The binder in this thread covers a two-part surface on its target: one face of a helix (Q9, I10, T13, V17, E20, with R21 just beyond) and the strand beside it (D105 to V111, plus L113). Much of that surface is greasy, with charge at the edges from E20, R21, D105 and K109. The target is the hydrogenase maturation factor HypA from an Archaeoglobi archaeon, possibly one domain of it. HypA proteins help deliver nickel to hydrogenases.

Target HypA: MHEYSVAYQIYETLKNVISEREDVKRVRKVSLEIGELTMINPEQLEFCFRAIISDDELMSSAELEIEMKKAEVECGRCGRIDEPIMGIFICPKCGGTLKISGGRDLIIKSVDLEVES

The binder is a nanobody, numbered sequentially along the chain shown rather than by an antibody scheme.

Starting nanobody: QVQLVESGGGLVQAGASLRLSCAASGSGIIFRGSVMGWYRQAPGKQRELVAAINLVDDSTNYADSVKGRFTISRDRAKNMVYLQMNSLKPEDTAVYYCNFRVDFLGRRFESWGQGTQVTVSS

A model of the two together, with the target as the first chain:
Amino acid sequence: MHEYSVAYQIYETLKNVISEREDVKRVRKVSLEIGELTMINPEQLEFCFRAIISDDELMSSAELEIEMKKAEVECGRCGRIDEPIMGIFICPKCGGTLKISGGRDLIIKSVDLEVES
Amino acid sequence: QVQLVESGGGLVQAGASLRLSCAASGSGIIFRGSVMGWYRQAPGKQRELVAAINLVDDSTNYADSVKGRFTISRDRAKNMVYLQMNSLKPEDTAVYYCNFRVDFLGRRFESWGQGTQVTVSS
């Protein structure tokens, strides 16, 4: 139920932020960026999120857009590594330790709202 | 709401080093544009920015008075932000506050820690 817990956290986070505005008619779209190293399955996350938001008057029709973000991987000796990361943090060329940046975050990039005039 | 807890303050002599830590509580979900940073307030002065780090791209910003001596960094796994303070001067004496800030959906969301005292004796 990892994706369900994450989906619920996204929902609560959005509710808290949206509740600070009194003019929101509905949420049209939520755009996420999900790092590959979070190990979150985007299809499972979307399924869970849709189930959670189904009872919310503001969010029930919201589109969820997910972009998966790769980590940037560098070996101190070999330079940038373009191969996919499969949970092994040892350089495939020399066996050295990899320096990894990015790819670990779940980011709410934007929320598209319909507001009352 | 993000809750912030500072630690690492104390009394040190000029030229010494200290590392301040700020633990952030919350879901770990980041809004684009989220920034954490350190501010300080010396007696009789207004609170001023010391250092800030963008939580999305790790870009940093420093006050001129601390460039080259202070370094802001973070540990994503522990949800921690650090301020490494080297070559401390008596002028660095202040209460140091951790800050979280994001402008999102036309609103500013901001949290402050309670502050930690740093005293630099000559």

Every structure and every ranking here was computed; nobody measured binding. Each mutant was compared with the current lead, and an edit was carried forward only if it ranked higher.

In the starting model, CDR1 lay along the target strand, with the backbones of I30 and R32 hydrogen-bonded to those of L106 and I108. CDR2 added V56 against I107. CDR3 reached both the strand and the helix.

The first mutant was F109M, in CDR3. F109 had touched V17 and E20 on the target helix. Predicted affinity rose, so M109 joined the current lead. The methionine kept V17 but not E20, and the binder's L105 lost its contact with L113. A shorter contact list doesn't explain a gain, so the reason stays open.

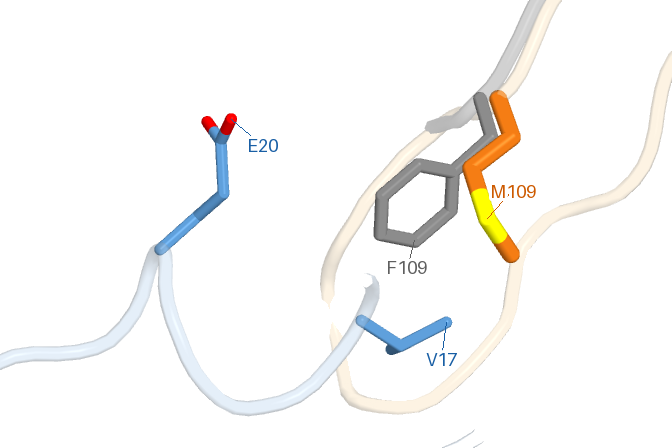
F109M in close-up, with the old side chain gray, the new one orange and target residues V17 and E20 blue. Throughout, dashed lines are the polar contacts of just the one model drawn; the text follows the consensus of the predictions, so the two can differ.

Next came I29T, in CDR1. I29 sat between the two halves of the site, touching Q9 and I10 on the helix and L106 and I108 on the strand. This mutant ranked far lower, and the lead was unchanged. The model could no longer place the binder with confidence. Threonine's polar hydroxyl probably suits these greasy neighbours poorly.

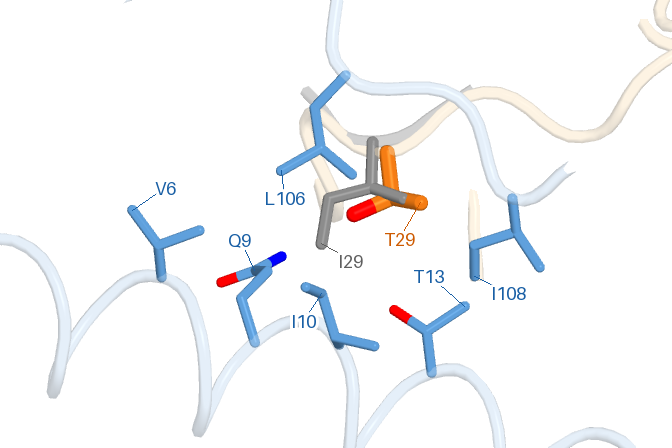
I29T in close-up, with target residues V6, Q9, I10, T13, L106 and I108.

R107V changed another CDR3 residue. In the current lead, R107's side chain hydrogen-bonded to the backbone of N16 and formed a salt bridge with E20. The mutant was predicted to bind better, and V107 was carried forward. The valine touched V17, E20 and R21, while L105 regained L113. Greasy contact with V17 may have been worth more than the lost polar bonds.

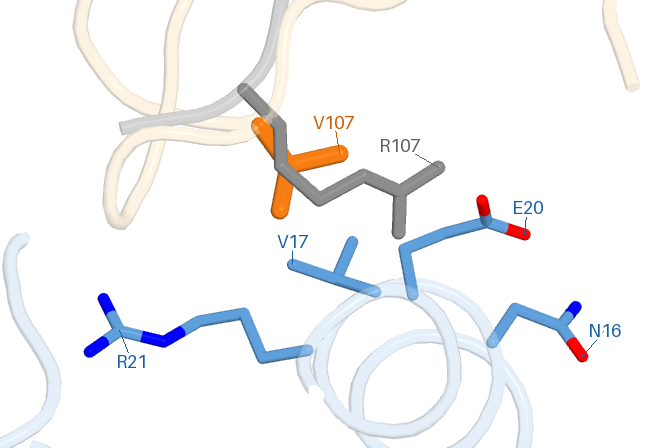
R107V in close-up, with target residues N16, V17, E20 and R21.

F31L went back to CDR1, where F31 had rested against T13 and V17 on the helix and I108 on the strand. Predicted affinity rose again, making L31 part of the current lead. Leucine held the same three contacts. Nearby, I30 picked up I107, and the framework residue R74 gained a salt bridge with D105. A smaller greasy side chain may simply fit better here.

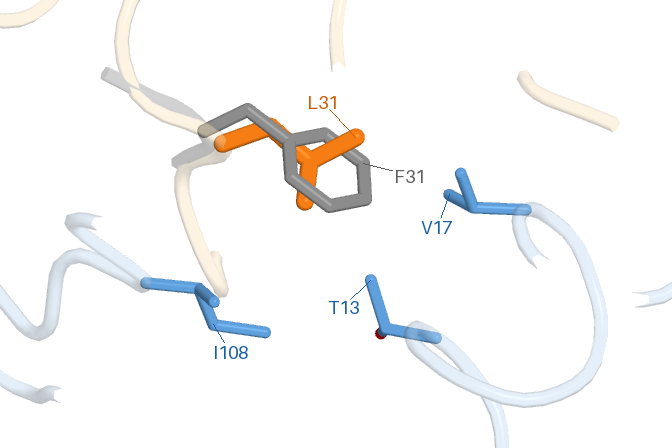
F31L in close-up, with target residues T13, V17 and I108.

I29F put an aromatic ring where I29 touched Q9, I10, L106 and I108. It was predicted to bind far worse, so I29 stayed. The phenylalanine kept all four contacts and added T13, but S27 lost Q9, I30 lost I107 and R74 lost its salt bridge with D105. The likely reason is bulk: the larger side chain seems to disturb its neighbours.

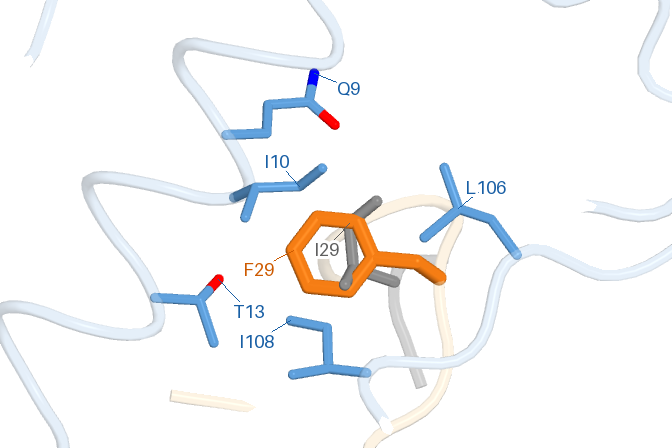
I29F in close-up, with target residues Q9, I10, T13, L106 and I108.

R32V tested the end of the CDR1 stretch paired with the strand. R32 shared a backbone-to-backbone hydrogen bond with I108 and also lay against K109. The mutant ranked far lower and was dropped. No reliable placement came out of the model. Valine still has a backbone that could pair, so the contacts don't really explain so large a fall.

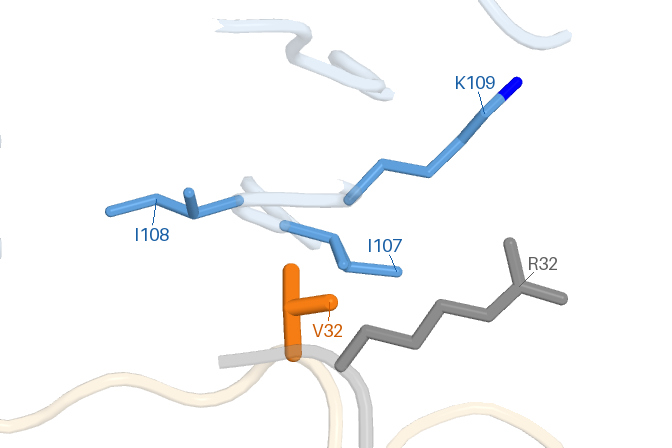
R32V laid onto the earlier design's pose, with target residues I107, I108 and K109.

L31Y revisited position 31, where L31 touched T13, V17 and I108. Predicted affinity fell a long way, and leucine was kept. On paper the tyrosine looked fine: it held all three contacts, and its side chain added a hydrogen bond to the backbone of T13. The cost may lie in placing a bulky side chain with a polar hydroxyl in a mostly greasy spot.

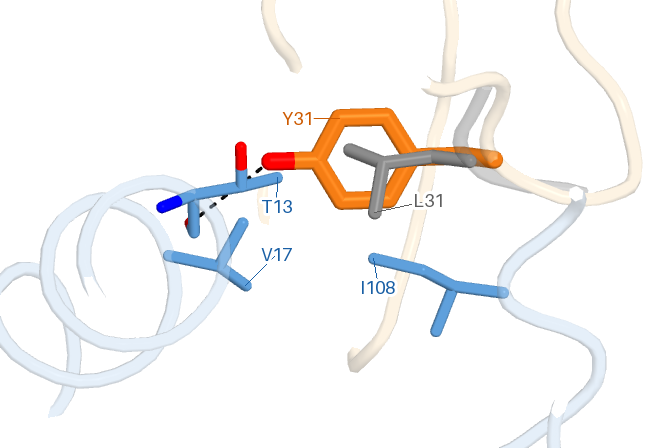
L31Y in close-up, with target residues T13, V17 and I108.

F104N altered the CDR3 residue that lay along the strand, against I108, K109, S110 and V111. It ranked far lower, leaving F104 in place. The predicted complex lost its confident placement. Asparagine is smaller and polar, so it probably can't replace the broad greasy surface of phenylalanine.

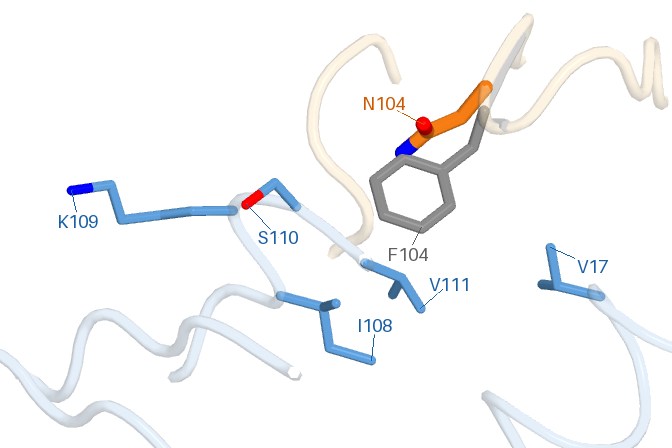
F104N in close-up, with target residues V17, I108, K109, S110 and V111.

I29V was a gentler change at position 29, where I29 met Q9, I10, L106 and I108. The mutant ranked about level with the current lead, so the isoleucine stayed. Valine touched the same four residues. It is only slightly smaller and just as greasy, which fits the near-identical ranking.

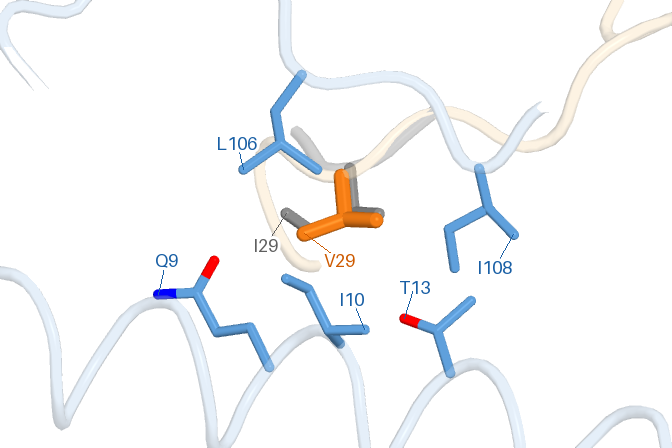
I29V in close-up, with target residues Q9, I10, T13, L106 and I108.

V107A trimmed the CDR3 valine that touched V17, E20 and R21. Predicted affinity fell, and V107 was retained. The alanine reached only E20. Its smaller side chain probably leaves too little greasy surface to meet V17.

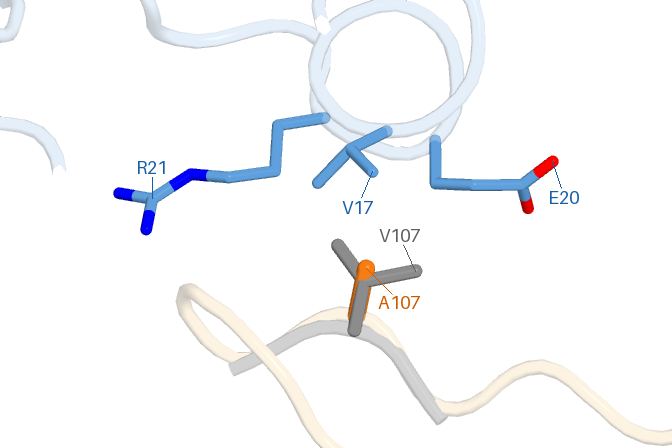
V107A in close-up, with target residues V17, E20 and R21.

S27E sat at the start of CDR1, where S27 touched only Q9. The mutant was predicted to bind worse and was not carried forward. Glutamate still touched Q9, so contacts alone don't explain the drop. One possibility is that the new negative charge found no positive partner on the target.

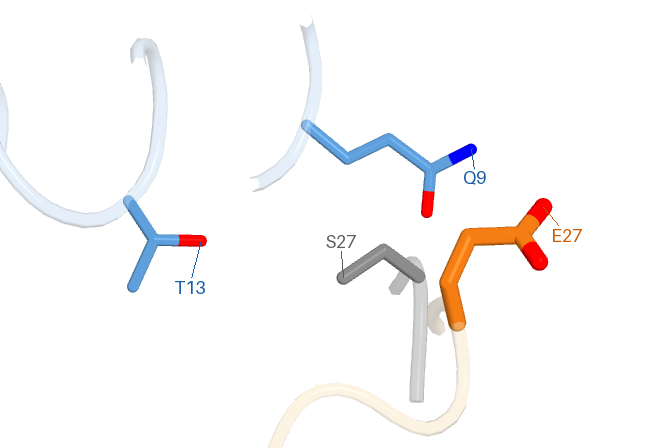
S27E in close-up, with target residues Q9 and T13.

V56M moved to CDR2, where V56 touched I107 on the strand. This mutant ranked far lower, so valine stayed. The methionine held no lasting contact with the target, the whole pose shifted, and L105 lost L113. The longer side chain may not fit where valine did.

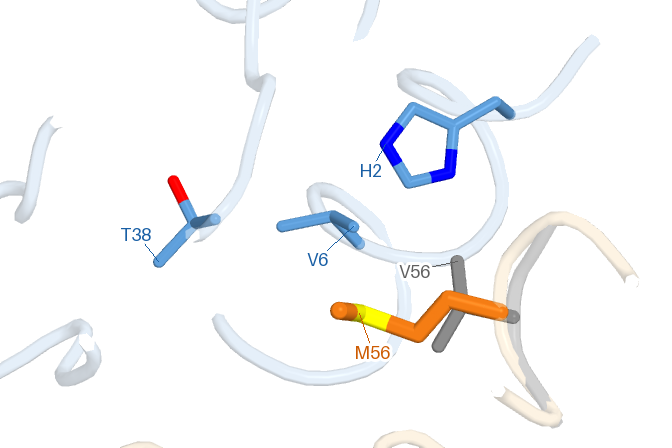
V56M in its new pose with the old binder laid over it, and target residues H2, V6 and T38.

V56G went the other way at the same position, removing the side chain that met I107. Predicted affinity fell far below the lead, and V56 was kept. Again the pose moved, and residue 56 had no stable contact with the target. Glycine has no side chain to offer I107, which is probably the problem.

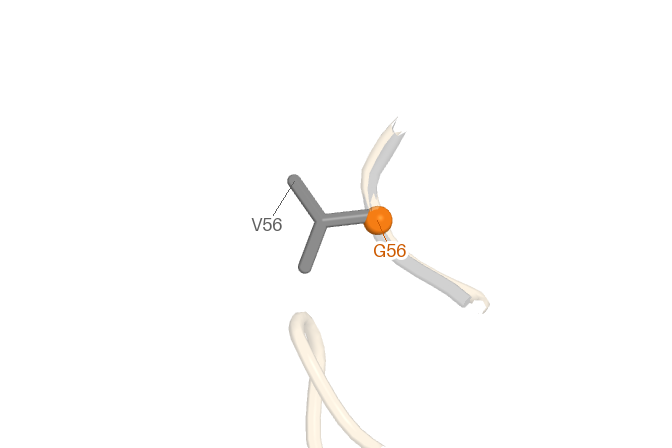
V56G in its new pose with the old binder laid over it; no target residue is close enough to be drawn.

L105Y changed the CDR3 leucine that touched V17, V111 and L113 while its backbone hydrogen-bonded to R21. It was predicted to bind far worse, and the lead stood. The backbone bond to R21 survived, but the tyrosine touched S110 and V111 and lost V17 and L113. I29 gained T13, which evidently didn't compensate. A bulkier side chain with a polar hydroxyl seems a poor match for this greasy contact.

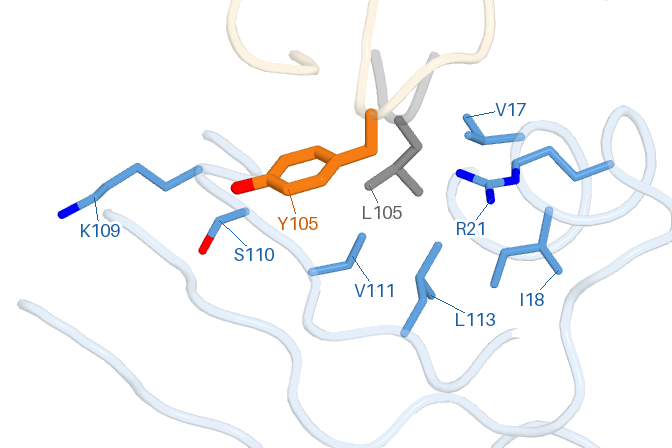
L105Y in close-up, with target residues V17, I18, R21, K109, S110, V111 and L113.

S27I tried a greasy residue where S27 touched Q9. Its ranking was about the same as the current lead's, so serine remained. The isoleucine made no lasting contact. I29's backbone gained a hydrogen bond to T13, while I30 lost its contact with D105 and its backbone pairing with L106. The contacts don't show why these changes came out even.

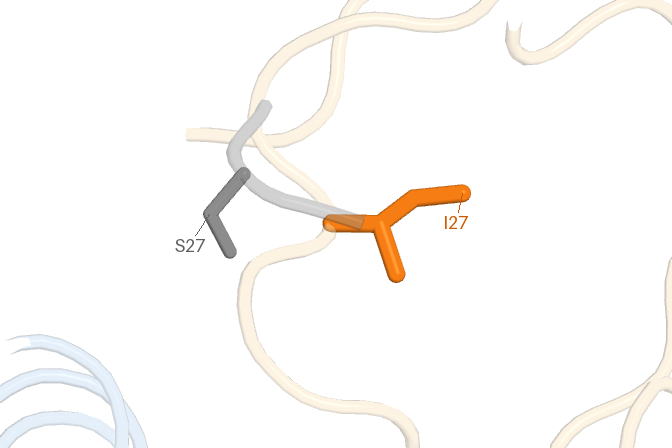
S27I in its new pose with the old binder laid over it; no target residue is close enough to be drawn.

I30G stripped the side chain from a CDR1 residue that touched D105 and I107 and paired through its backbone with L106 and I108. The mutant ranked far lower and was set aside. The model gave no dependable pose. Glycine keeps a backbone but offers no greasy side chain for I107, a likely part of the loss.

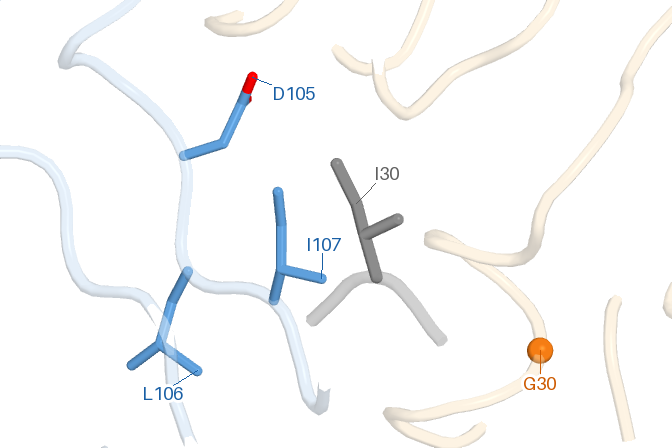
I30G laid onto the earlier design's pose, with target residues D105, L106 and I107.

L31P replaced the leucine touching T13, V17 and I108. Predicted affinity fell sharply, and L31 stayed in the lead. The proline kept only T13, the pose shifted, and L105 lost L113. Proline's small, rigid ring probably can't fill the space leucine did.

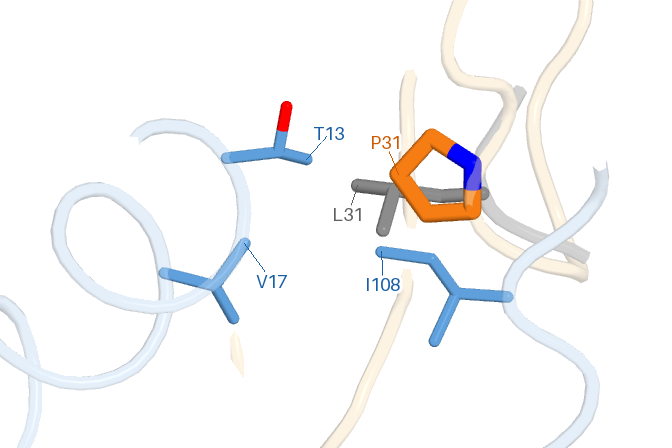
L31P in close-up, with target residues T13, V17 and I108.

M109K placed a positive charge at position 109, where M109 touched V17. The mutant ranked level with the current lead, so methionine stayed. Lysine kept V17 and added a salt bridge with the target's E20. Opposite charges attract, but here the extra bond brought no predicted gain overall.

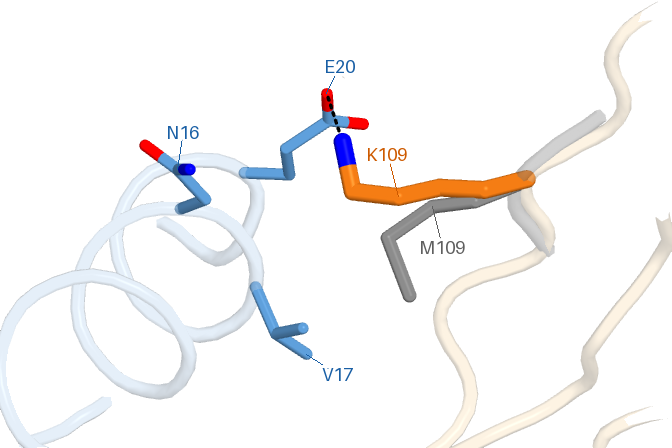
M109K in close-up, with target residues N16, V17 and E20.

M109R offered a larger positive side chain at the same spot, again starting from M109's contact with V17. It neither rose nor fell noticeably in the ranking, and M109 was kept. Arginine held V17, formed a salt bridge with E20, and hydrogen-bonded to N16, including its backbone. As with lysine, the added polar contacts didn't translate into better predicted binding.

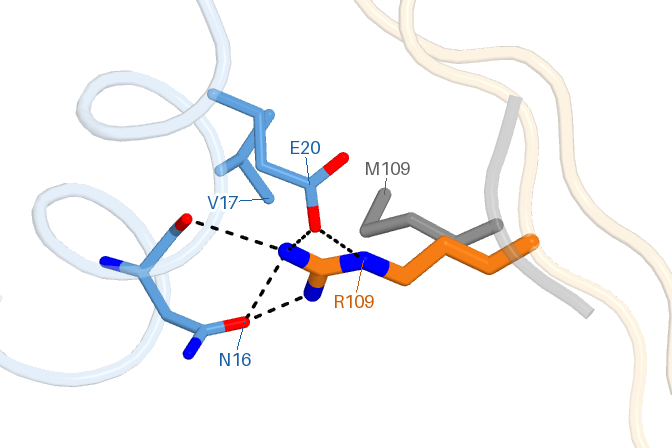
M109R in close-up, with target residues N16, V17 and E20.

That left the lead carrying F31L, R107V and F109M as the best design overall. It ranked far higher than the starting nanobody, and its predicted interface was confident.

Final nanobody: QVQLVESGGGLVQAGASLRLSCAASGSGIILRGSVMGWYRQAPGKQRELVAAINLVDDSTNYADSVKGRFTISRDRAKNMVYLQMNSLKPEDTAVYYCNFRVDFLGVRMESWGQGTQVTVSS

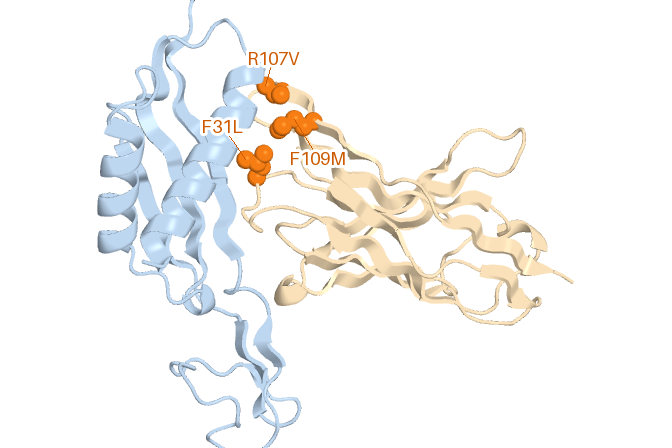
The whole final complex, with the target pale blue, the binder pale orange and the side chains that differ from the start shown as orange spheres.

So what does this HypA surface want? The predictions favor a greasy core with well-matched sizes. At position 29, isoleucine or valine suited the helix–strand junction, while polar threonine and bulky phenylalanine did not. At 31, leucine ranked above phenylalanine, and tyrosine and proline were far worse than leucine. At 56, keep valine: both the longer methionine and bare glycine lost the pose.

In CDR3, 107 favored valine over both arginine and the smaller alanine. Keep F104 and L105 against the strand, though only asparagine and tyrosine, respectively, were tried there. I30 and R32 also look important beside the strand, but each rests on one edit, and the reason for R32 is unclear.

The edges were more forgiving. Position 109 accepted methionine, lysine or arginine about equally, with methionine ranking above the original phenylalanine. Position 27 took serine or isoleucine, but glutamate ranked lower. R74 and R76 both formed salt bridges with D105 in the final model, so they are worth keeping, although neither was tested. Above all, avoid polar or badly sized side chains in the greasy centre, and don't assume that an extra hydrogen bond or salt bridge will improve predicted binding.